# Editing a minibinder against CheW

The target was chemotaxis protein CheW from Eubacteriales.

Target sequence: MKRQELRIHHQGNPDTLKDRYLTFWADNRLLGLSITCVVQIVGLQRITHFPDSPAYVKGVVSLRGNVFPAVDLRQKLGGEAKDYNDRNCIIITKISNSLFGFIVDGVEAVCQVLQEEILPVPYFKNESLNGCFSGILKVPTESGVEKIIFLLNIQKLLSKEEFEVLALAER

Starting binder: MKKDILIVLTYEDDPDNPDKVTGTLYIKARDDNGKYTLIDEIELGSFPKEQLEEYKKKSKYIEIIQ

Predicted complex (target, then binder):
């Protein structure tokens, strides 16, 4: 099933992509992450469950010869569990040569971000959120209404221990 | 660019840490009648007072209230 698909070309000049962010929804917040770490966006896939994993680790996905863990981003960021529907997507990312799938509520767009417009990251009282965000951004919409994007630091979404355990699942 | 979103930081001194504050970040949207309504509220943990200076540099994007 193909709900949303974005192809990301890293050929040529990857530095021109650093200002661009993929935006998507999780837990009623619009989030963004650097497009340079996004490999592909797919609809929900069959997930083979891991026993004894945190609730936000849903299992592994096998796709076109690649096996990668699937992490529920809503739950990873401290949100409540929610049944999936046909709007859910998996954002497939590459972190230190390992693939990770992040299940989100839906993908929105790609936007260009100026660094001076980024408000520094707040220190969230919820410890599961601390360190995960690099900043907050206001962007205009076509209708003239502004929206808020919470920029993720993908490198800090997973602890070193989580990364090591989940990266082994790729094998 | 027309401003439709107001970000408000309220803060108070952290009683356990004199160099830090705690606060709340309010995100408000302007409706068609010009009234701001709350759309998100984020509790902040204790953070360094010098970070308030970073927010003040962004004053056109954020209002700071003690």
């Amino acid at each position: 099933m193909k709900r949303q698909e974005l192809r990301i070309h890293h050929q040529g000049n990857p530095d021109t992509l650093k200002d661009r962010y993929l935006t998507f929804w999780a837990d009623n917040r619009l989030l963004g992450l650097s497009i340079t770490c996004v490999v592909q966006i797919v609809g929900l896939q069959r997930i083979t469950h891991f026993p004894d994993s945190p609730a936000y680790v849903k299992g592994v996905v096998s796709l076109r010869g690649n096996v990668f863990p699937a992490v529920d981003l809503r739950q990873k960021l401290g949100g409540e569990a929610k049944d999936y529907n046909d709007r859910n997507c998996i954002i497939i990312t590459k972190i230190s040569n390992s693939l990770f799938g992040f299940i989100v509520d839906g993908v929105e767009a790609v936007c260009q971000v100026l660094q001076e417009e980024i408000l520094p990251v707040p220190y969230f009282k919820n410890e599961s959120l601390n360190g995960c965000f690099s900043g907050i951004l206001k962007v205009p919409t076509e209708s003239g209404v502004e929206k808020i994007i919470f920029l993720l630091n993908i490198q800090k979404l997973l602890s070193k221990e989580e990364f090591e355990v989940l990266a082994l699942a790729e094998r | 660019m027309k401003k439709d979103i107001l970000i408000v930081l309220t803060y108070e001194d952290d009683p356990d840490n004199p160099d830090k504050v705690t606060g709340t970040l309010y995100i408000k949207a302007r409706d068609d009648n010009g009234k701001y309504t709350l759309i998100d509220e984020i509790e902040l943990g204790s953070f360094p007072k010098e970070q308030l200076e970073e927010y003040k540099k962004k004053s056109k994007y954020i209002e700071i209230i003690q």

All structures and effects here came from computation, not from experiment.

## Step 1: K3A

Variant K3A was annotated as lowering predicted affinity. It trimmed a charged lysine in the binder's first strand to a methyl group. Neither version docked convincingly, so no contact could explain the drop, and the starting design remained the template.

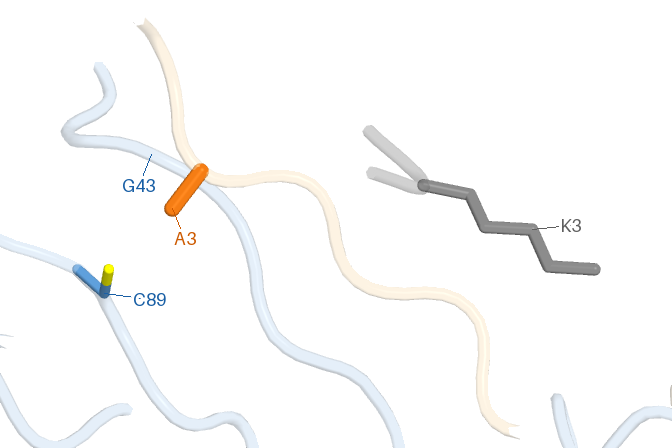
K3A (old side chain gray, new orange) near target Gly43 and Cys89 (blue), with the old binder laid onto the new pose. Only one of the repeated predictions is pictured each time, with dashes for its possible hydrogen bonds; some don't hold up in repeat predictions, and the text doesn't count them.

## Step 2: I42T, E43D, Q51I, Y61A

These edits were evaluated together for their effect on binding, and the computed call was unfavorable. They made the binder's third strand more polar, shortened an acid there, put a hydrophobic residue in the helix and removed a loop's aromatic ring. Placement stayed uncertain, leaving the cause unknown and the template unchanged.

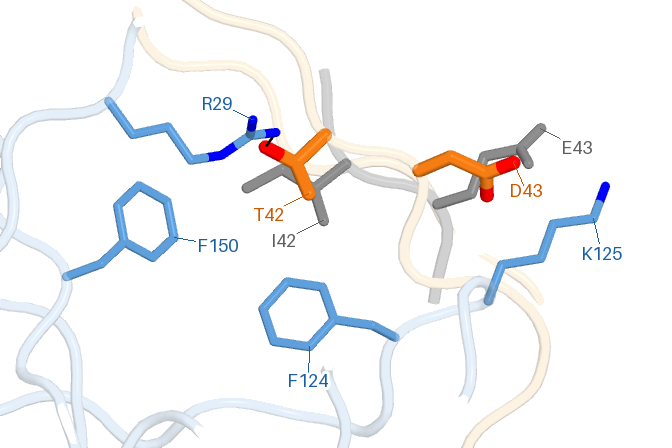
I42T and E43D with target Arg29, Phe124, Lys125 and Phe150.

## Step 3: Y61F, I62Q

Under Y61F and I62Q, predicted affinity moved downward. The binder's loop tyrosine lost its hydroxyl, and the next residue, in the fourth strand, became polar. There was still no reliable binding mode to interpret, and both edits were dropped.

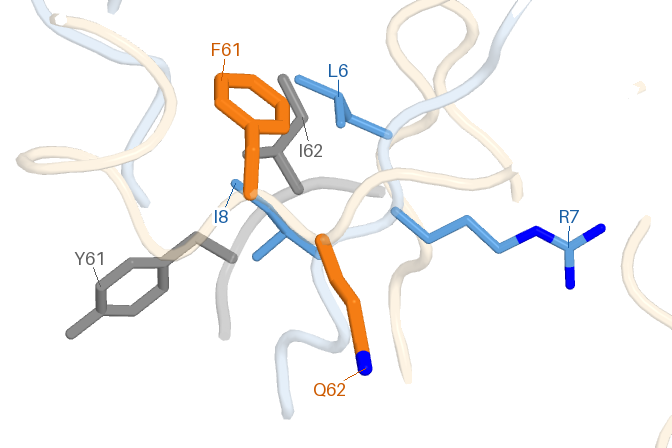
Y61F and I62Q near target Leu6, Arg7 and Ile8, with the old binder superimposed on the new pose.

## Step 4: I27L, I42P

The I27L/I42P variant was annotated as affinity-lowering in the prediction. The edits sat in the binder's second and third strands. Proline lacks a backbone NH and generally suits strands poorly, but with no settled complex that was only a possible cause. The template stayed.

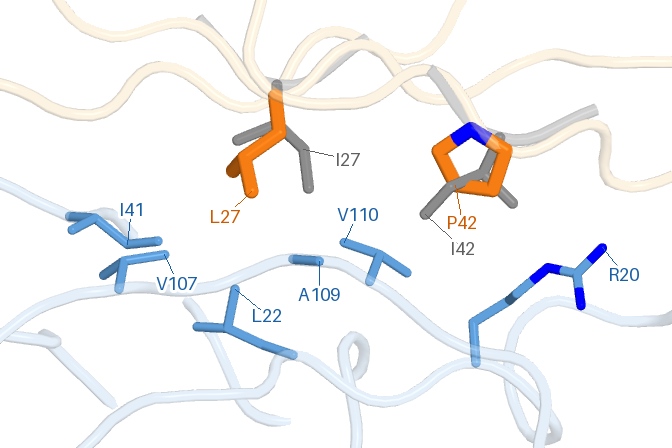
I27L and I42P near target Arg20, Leu22, Ile41 and Val107, with the old binder laid onto the new pose.

## Step 5: Y55W

Y55W was evaluated next, and the predicted effect on binding was unfavorable. It enlarged an aromatic residue in the binder's helix, but neither ring had a dependable position against the target. The drop went unexplained, and the edit was not kept.

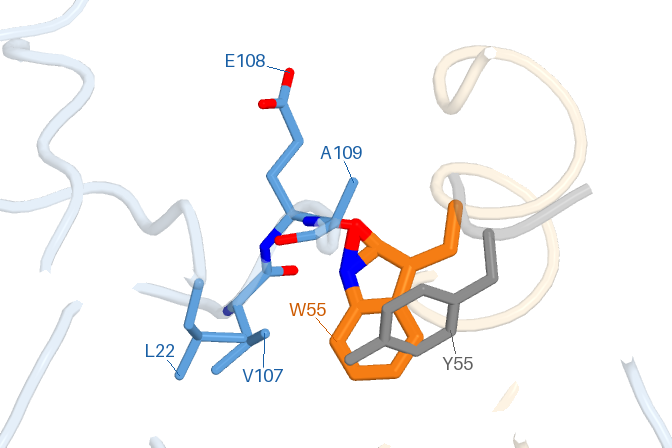
Y55W near target Leu22, Val107, Glu108 and Ala109, with the old binder overlaid on the new pose.

## Step 6: I7L, Q51I

Under I7L and Q51I, predicted affinity moved sharply upward, and the variant became the template. The binder now had a defined place on the target. Its Leu7, in the first strand, lightly brushed target Leu119, Ile136 and Ile148, while its Ile51, in the helix, packed against target Pro120.

These target residues are all nonpolar, so a reshaped aliphatic side chain and the replacement of a polar amide plausibly suited them. Neither edit was tried alone, so the credit belonged to the pair.

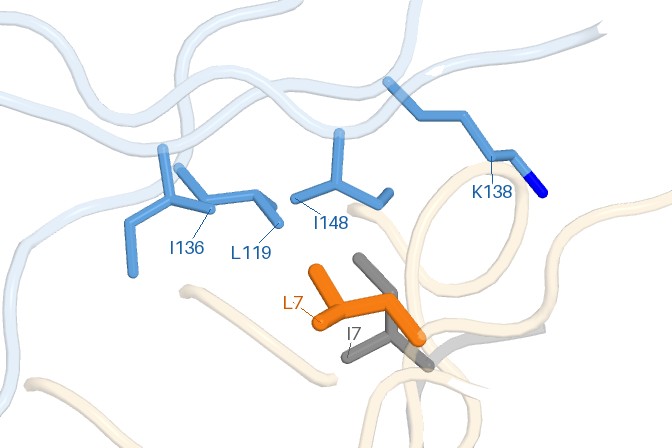
I7L with target Leu119, Ile136, Lys138 and Ile148.

## Step 7: Y55W

On the new template, variant Y55W was annotated as enhancing predicted affinity, and it was carried forward. Binder Tyr55 had packed against target Leu119 and Pro120 and hydrogen-bonded to the Pro120 backbone. Trp55 did the same and also reached target Ile136. Elsewhere, binder Tyr61 traded target Glu117 and Leu119 for Lys138, and binder Ile5 lost a backbone hydrogen bond to that lysine.

The indole probably helped by covering more hydrophobic surface while still offering a hydrogen-bond donor. The same edit had been unfavorable in step 5, which suggested that it paid off only once the binder was seated here.

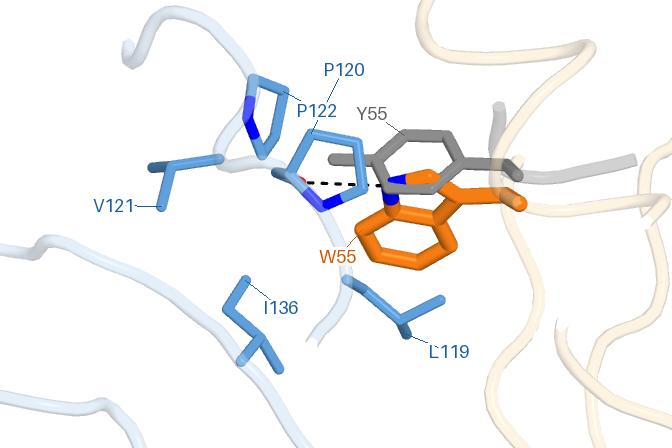
Y55W with target Leu119, Pro120, Val121, Pro122 and Ile136.

## Step 8: K3V, I5T

This pair in the binder's first strand was evaluated, and the computed call on binding was roughly neutral. Val3, like Lys3, only skimmed the target around Val145 and Glu146. Binder Ile5 had packed against target Lys138, Glu146 and Ile148, with a backbone hydrogen bond to Glu146. Thr5 gave up the packing but hydrogen-bonded through its backbone to Lys138 and also bonded to the Glu146 backbone.

Binder Asp4 gained a salt bridge to target Lys138, and binder Asp40 came against target Arg29. The polar gains may have offset the lost packing, and the template was retained.

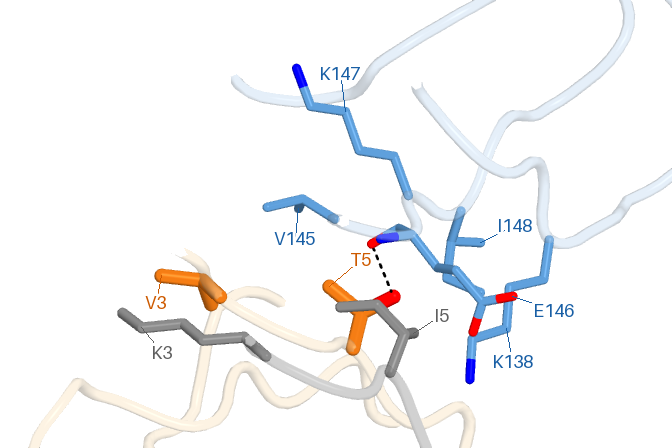
I5T and K3V with target Lys138, Val145, Glu146, Lys147 and Ile148.

## Step 9: L25F

Under L25F, predicted affinity fell steeply, and the edit was discarded. Leu25, in the binder's second strand, had only grazed target Ile136, whereas Phe25 packed against both Ile136 and Phe150. However, binder Trp55 lost target Leu119 and Ile136 while picking up Pro122. Binder Tyr61 moved from target Lys138 to Glu117, and binder Ile5 regained its bond to Lys138.

The new ring likely competed with the tryptophan for the space over Ile136, buying its own packing at the expense of a more valuable fit.

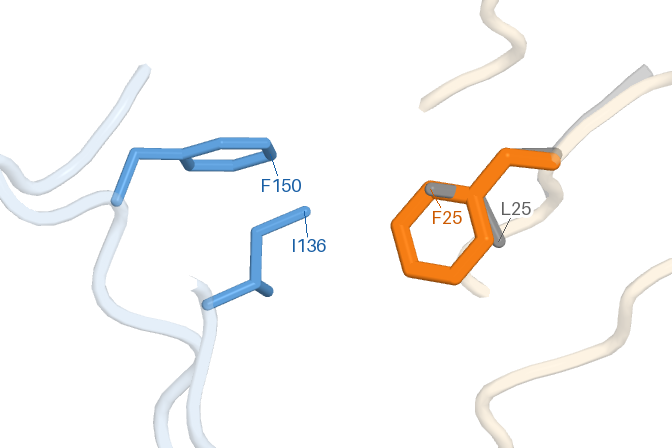
L25F with target Ile136 and Phe150.

## Step 10: K3V, N17D, D32E, I62V

This variant was annotated as enhancing predicted affinity, and it became the template. The binder's loop positions 17 and 32 had no lasting target contact before or after. Val3 lost the faint contact that Lys3 had made, and Val62 only grazed target Leu119, where Ile62 had packed.

The gains appeared nearby. Binder Tyr61 now packed against target Leu119 and Ile148, and binder Ile5 switched its backbone hydrogen bond from target Glu146 to Lys138. The smaller residue at 62 may have made room for the tyrosine, although no edit in this set was isolated.

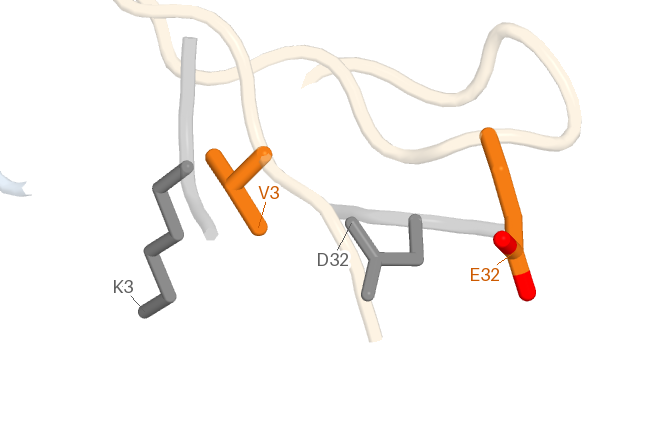
K3V and D32E, with no target residue close enough to be drawn.

## Step 11: I5L, I51E, W55Y, K58N

This set was evaluated, and the computed call on binding was strongly unfavorable. The variant no longer docked reliably and was dropped. In the template, binder Ile5 had packed against target Ile148 and bonded to Lys138. Along the binder's helix, Ile51 had skimmed target Pro120 to Pro122, Trp55 had covered Leu119, Pro120 and Ile136, and Lys58 had lain against Leu119 while hydrogen-bonding to the Ile118 backbone.

Adding a charge beside that nonpolar stretch while shrinking two of its partners probably undermined the helix contact, but the blame could not be divided.

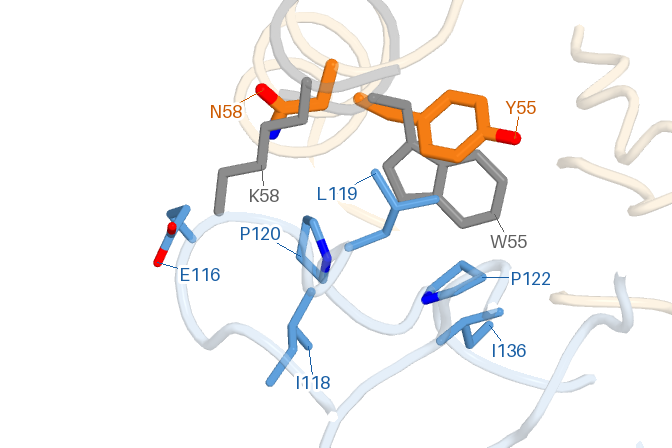
W55Y and K58N near target Ile118, Leu119, Pro120 and Ile136, with the variant laid onto the template's pose.

## Step 12: I5T, Y61A

Under I5T and Y61A, predicted affinity moved downward, so the template stayed. Binder Thr5 preserved the isoleucine's contacts with target Lys138 and Ile148 and added a hydrogen bond to the Glu146 backbone. Binder Tyr61 had packed against target Leu119, Lys138 and Ile148 and hydrogen-bonded to the Lys138 backbone, but Ala61 held no stable contact.

The binder shifted, and its Leu25 met target Phe150. The missing ring looked like the likelier cause of the decline.

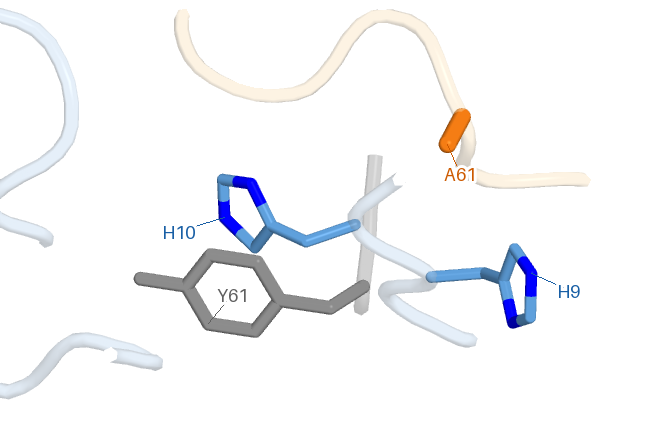
Y61A with target His9 and His10, the old binder laid onto the new pose.

## Step 13: D40E, S46Y, F47V, W55I

This variant was annotated as greatly lowering predicted affinity and was not kept. In the template, binder Asp40 had formed a salt bridge with target Arg29, and binder Ser46 had brushed target Tyr123. The binder's loop residue Phe47 had packed against target Pro122 and Tyr123, while its Trp55 covered the Leu119 patch.

The variant docked differently. Its Glu40 lay against target Ile35 and its Val47 against Ile41 and Val42, while its Tyr46 and Ile55 made backbone pairings with target Gly43 and Glu108, respectively. Replacing the large rings at 47 and 55 may have removed too much of what held the original site.

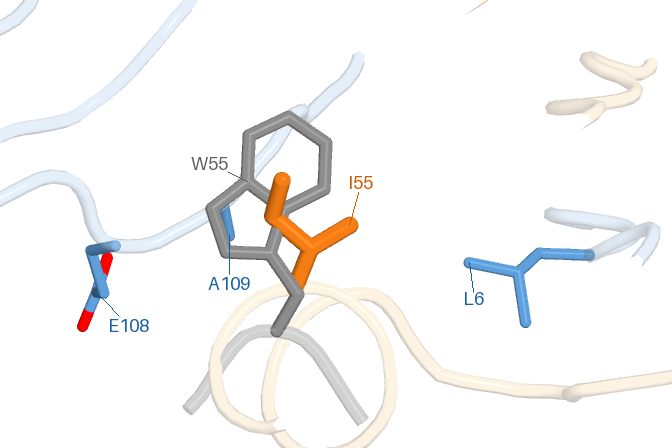
W55I near target Leu6, Glu108 and Ala109, with the old binder superimposed on the new pose.

## Step 14: I42F, F47W, W55Y, Y61G

These edits were evaluated together, and the predicted effect on binding was unfavorable, leaving the template in place. Binder Phe42 kept the isoleucine's packing against target Arg29, Phe124 and Phe150 and added Leu129.

The other binder positions lost ground. Trp47 kept target Pro122 but lost Tyr123, Tyr55 no longer reached Ile136, and Gly61 only grazed Lys138. Any benefit at 42 was apparently outweighed.

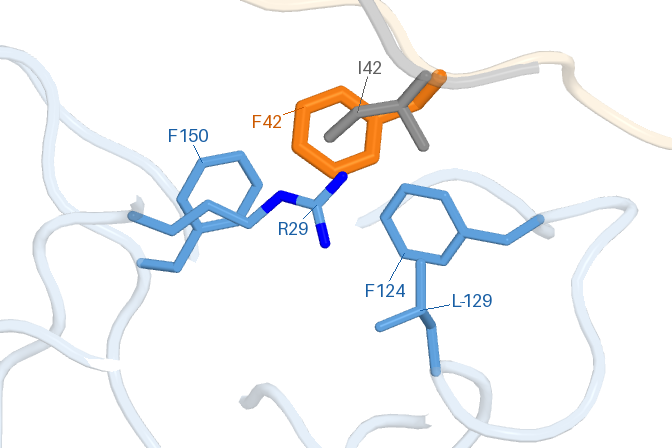
I42F with target Arg29, Phe124, Leu129 and Phe150.

## Step 15: Y61A

Under Y61A alone, predicted affinity dropped sharply, and the edit was rejected. Binder Ala61 kept only a faint contact with target Lys138, losing the tyrosine's packing and hydrogen bond, and the binder shifted.

This isolated Tyr61 as important, probably because its ring spanned the target's Leu119, Lys138 and Ile148. Steps 12 and 14 had also removed the ring with milder losses, so their accompanying edits may have partly compensated.

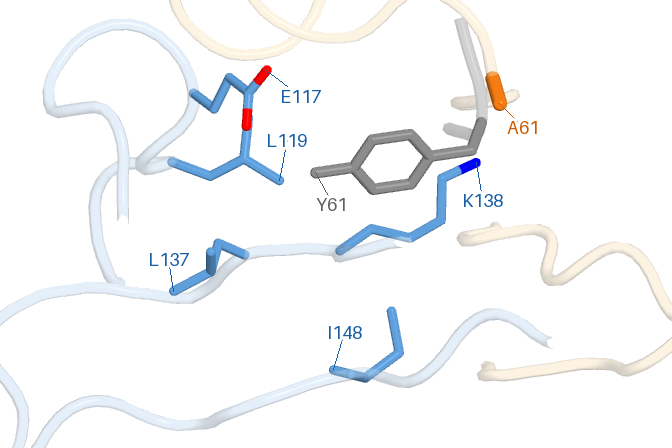
Y61A with target Glu117, Leu119, Leu137, Lys138 and Ile148.

## Step 16: D4E, I64V

The D4E/I64V variant was annotated as roughly preserving predicted affinity, and it did not replace the template. In the binder's first strand, the longer Glu4 just reached target Lys138, which Asp4 had not. Position 64, in the fourth strand, stayed clear of the target.

Binder Leu25 gained target Phe150, while binder Lys58 lost its bond to target Ile118 and binder Tyr61 lost Leu119. These small changes seemed to cancel out.

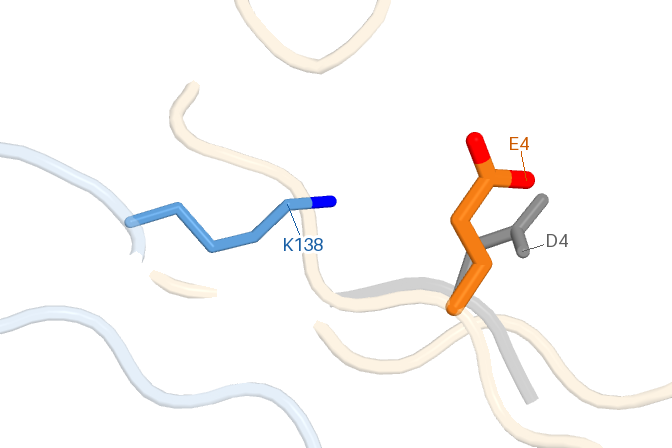
D4E with target Lys138.

## Step 17: L7V, E43I

This pair was evaluated, and the computed call on binding was strongly unfavorable. The variant had no dependable placement and was discarded. Binder Leu7 had packed against target Ile148. Binder Glu43, in the third strand, had engaged target Lys125 through backbone pairing, packing and a salt bridge.

Valine has a shorter reach than leucine, and isoleucine cannot form a salt bridge, so either edit or both could have been responsible.

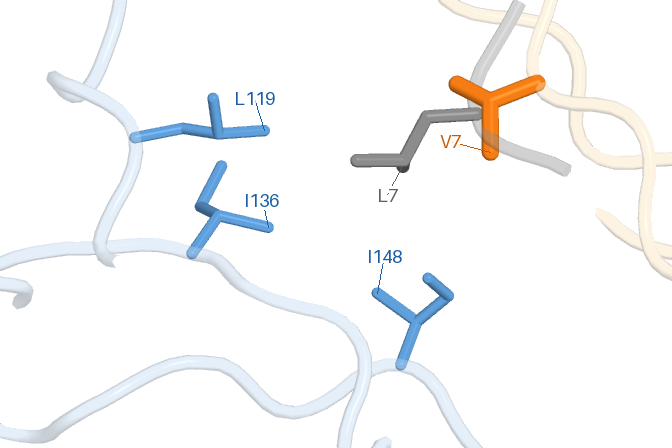
L7V near target Leu119, Ile136 and Ile148, with the variant laid onto the template's pose.

## What the predictions favored against CheW

The best design came from step 10 and carried K3V, I7L, N17D, D32E, Q51I, Y55W and I62V. Its predicted binding was far better than that of the start, with a confidently modelled interface.

Final binder: MKVDILLVLTYEDDPDDPDKVTGTLYIKARDENGKYTLIDEIELGSFPKEILEEWKKKSKYVEIIQ

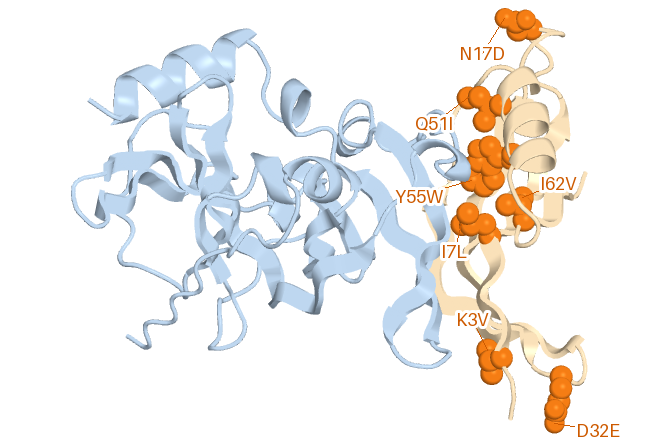
The whole final complex, with the target pale blue, the binder pale orange and side chains that differ from the start as orange spheres.

The predictions favored large aromatics capable of hydrogen bonding at binder positions 55 and 61, both supported by single edits. Trp55 covered target Leu119, Pro120 and Ile136, and Tyr61 spanned target Leu119, Lys138 and Ile148. Binder Leu7 and Ile51 were favored as a pair.

The remaining preferences were inferred from the modelled contacts. Aliphatic side chains at binder positions 5, 7, 27 and 42 covered the target's Ile148, Phe150 and Phe124, although threonine appeared tolerable at 5. Binder Leu44 and Phe47 lay along target Pro122 to Phe124. Around this core, binder Asp40 and Glu43 supplied acids for target Arg29 and Lys125, and binder Lys58 reached the target's Ile118 backbone. The backbones of binder Glu43 and Gly45 paired with target Lys125 and Tyr123.

The predictions argued most clearly against phenylalanine at binder position 25 and alanine at 61. They also disfavored combinations that shrank Trp55, or that shortened Leu7 while removing the acid at 43.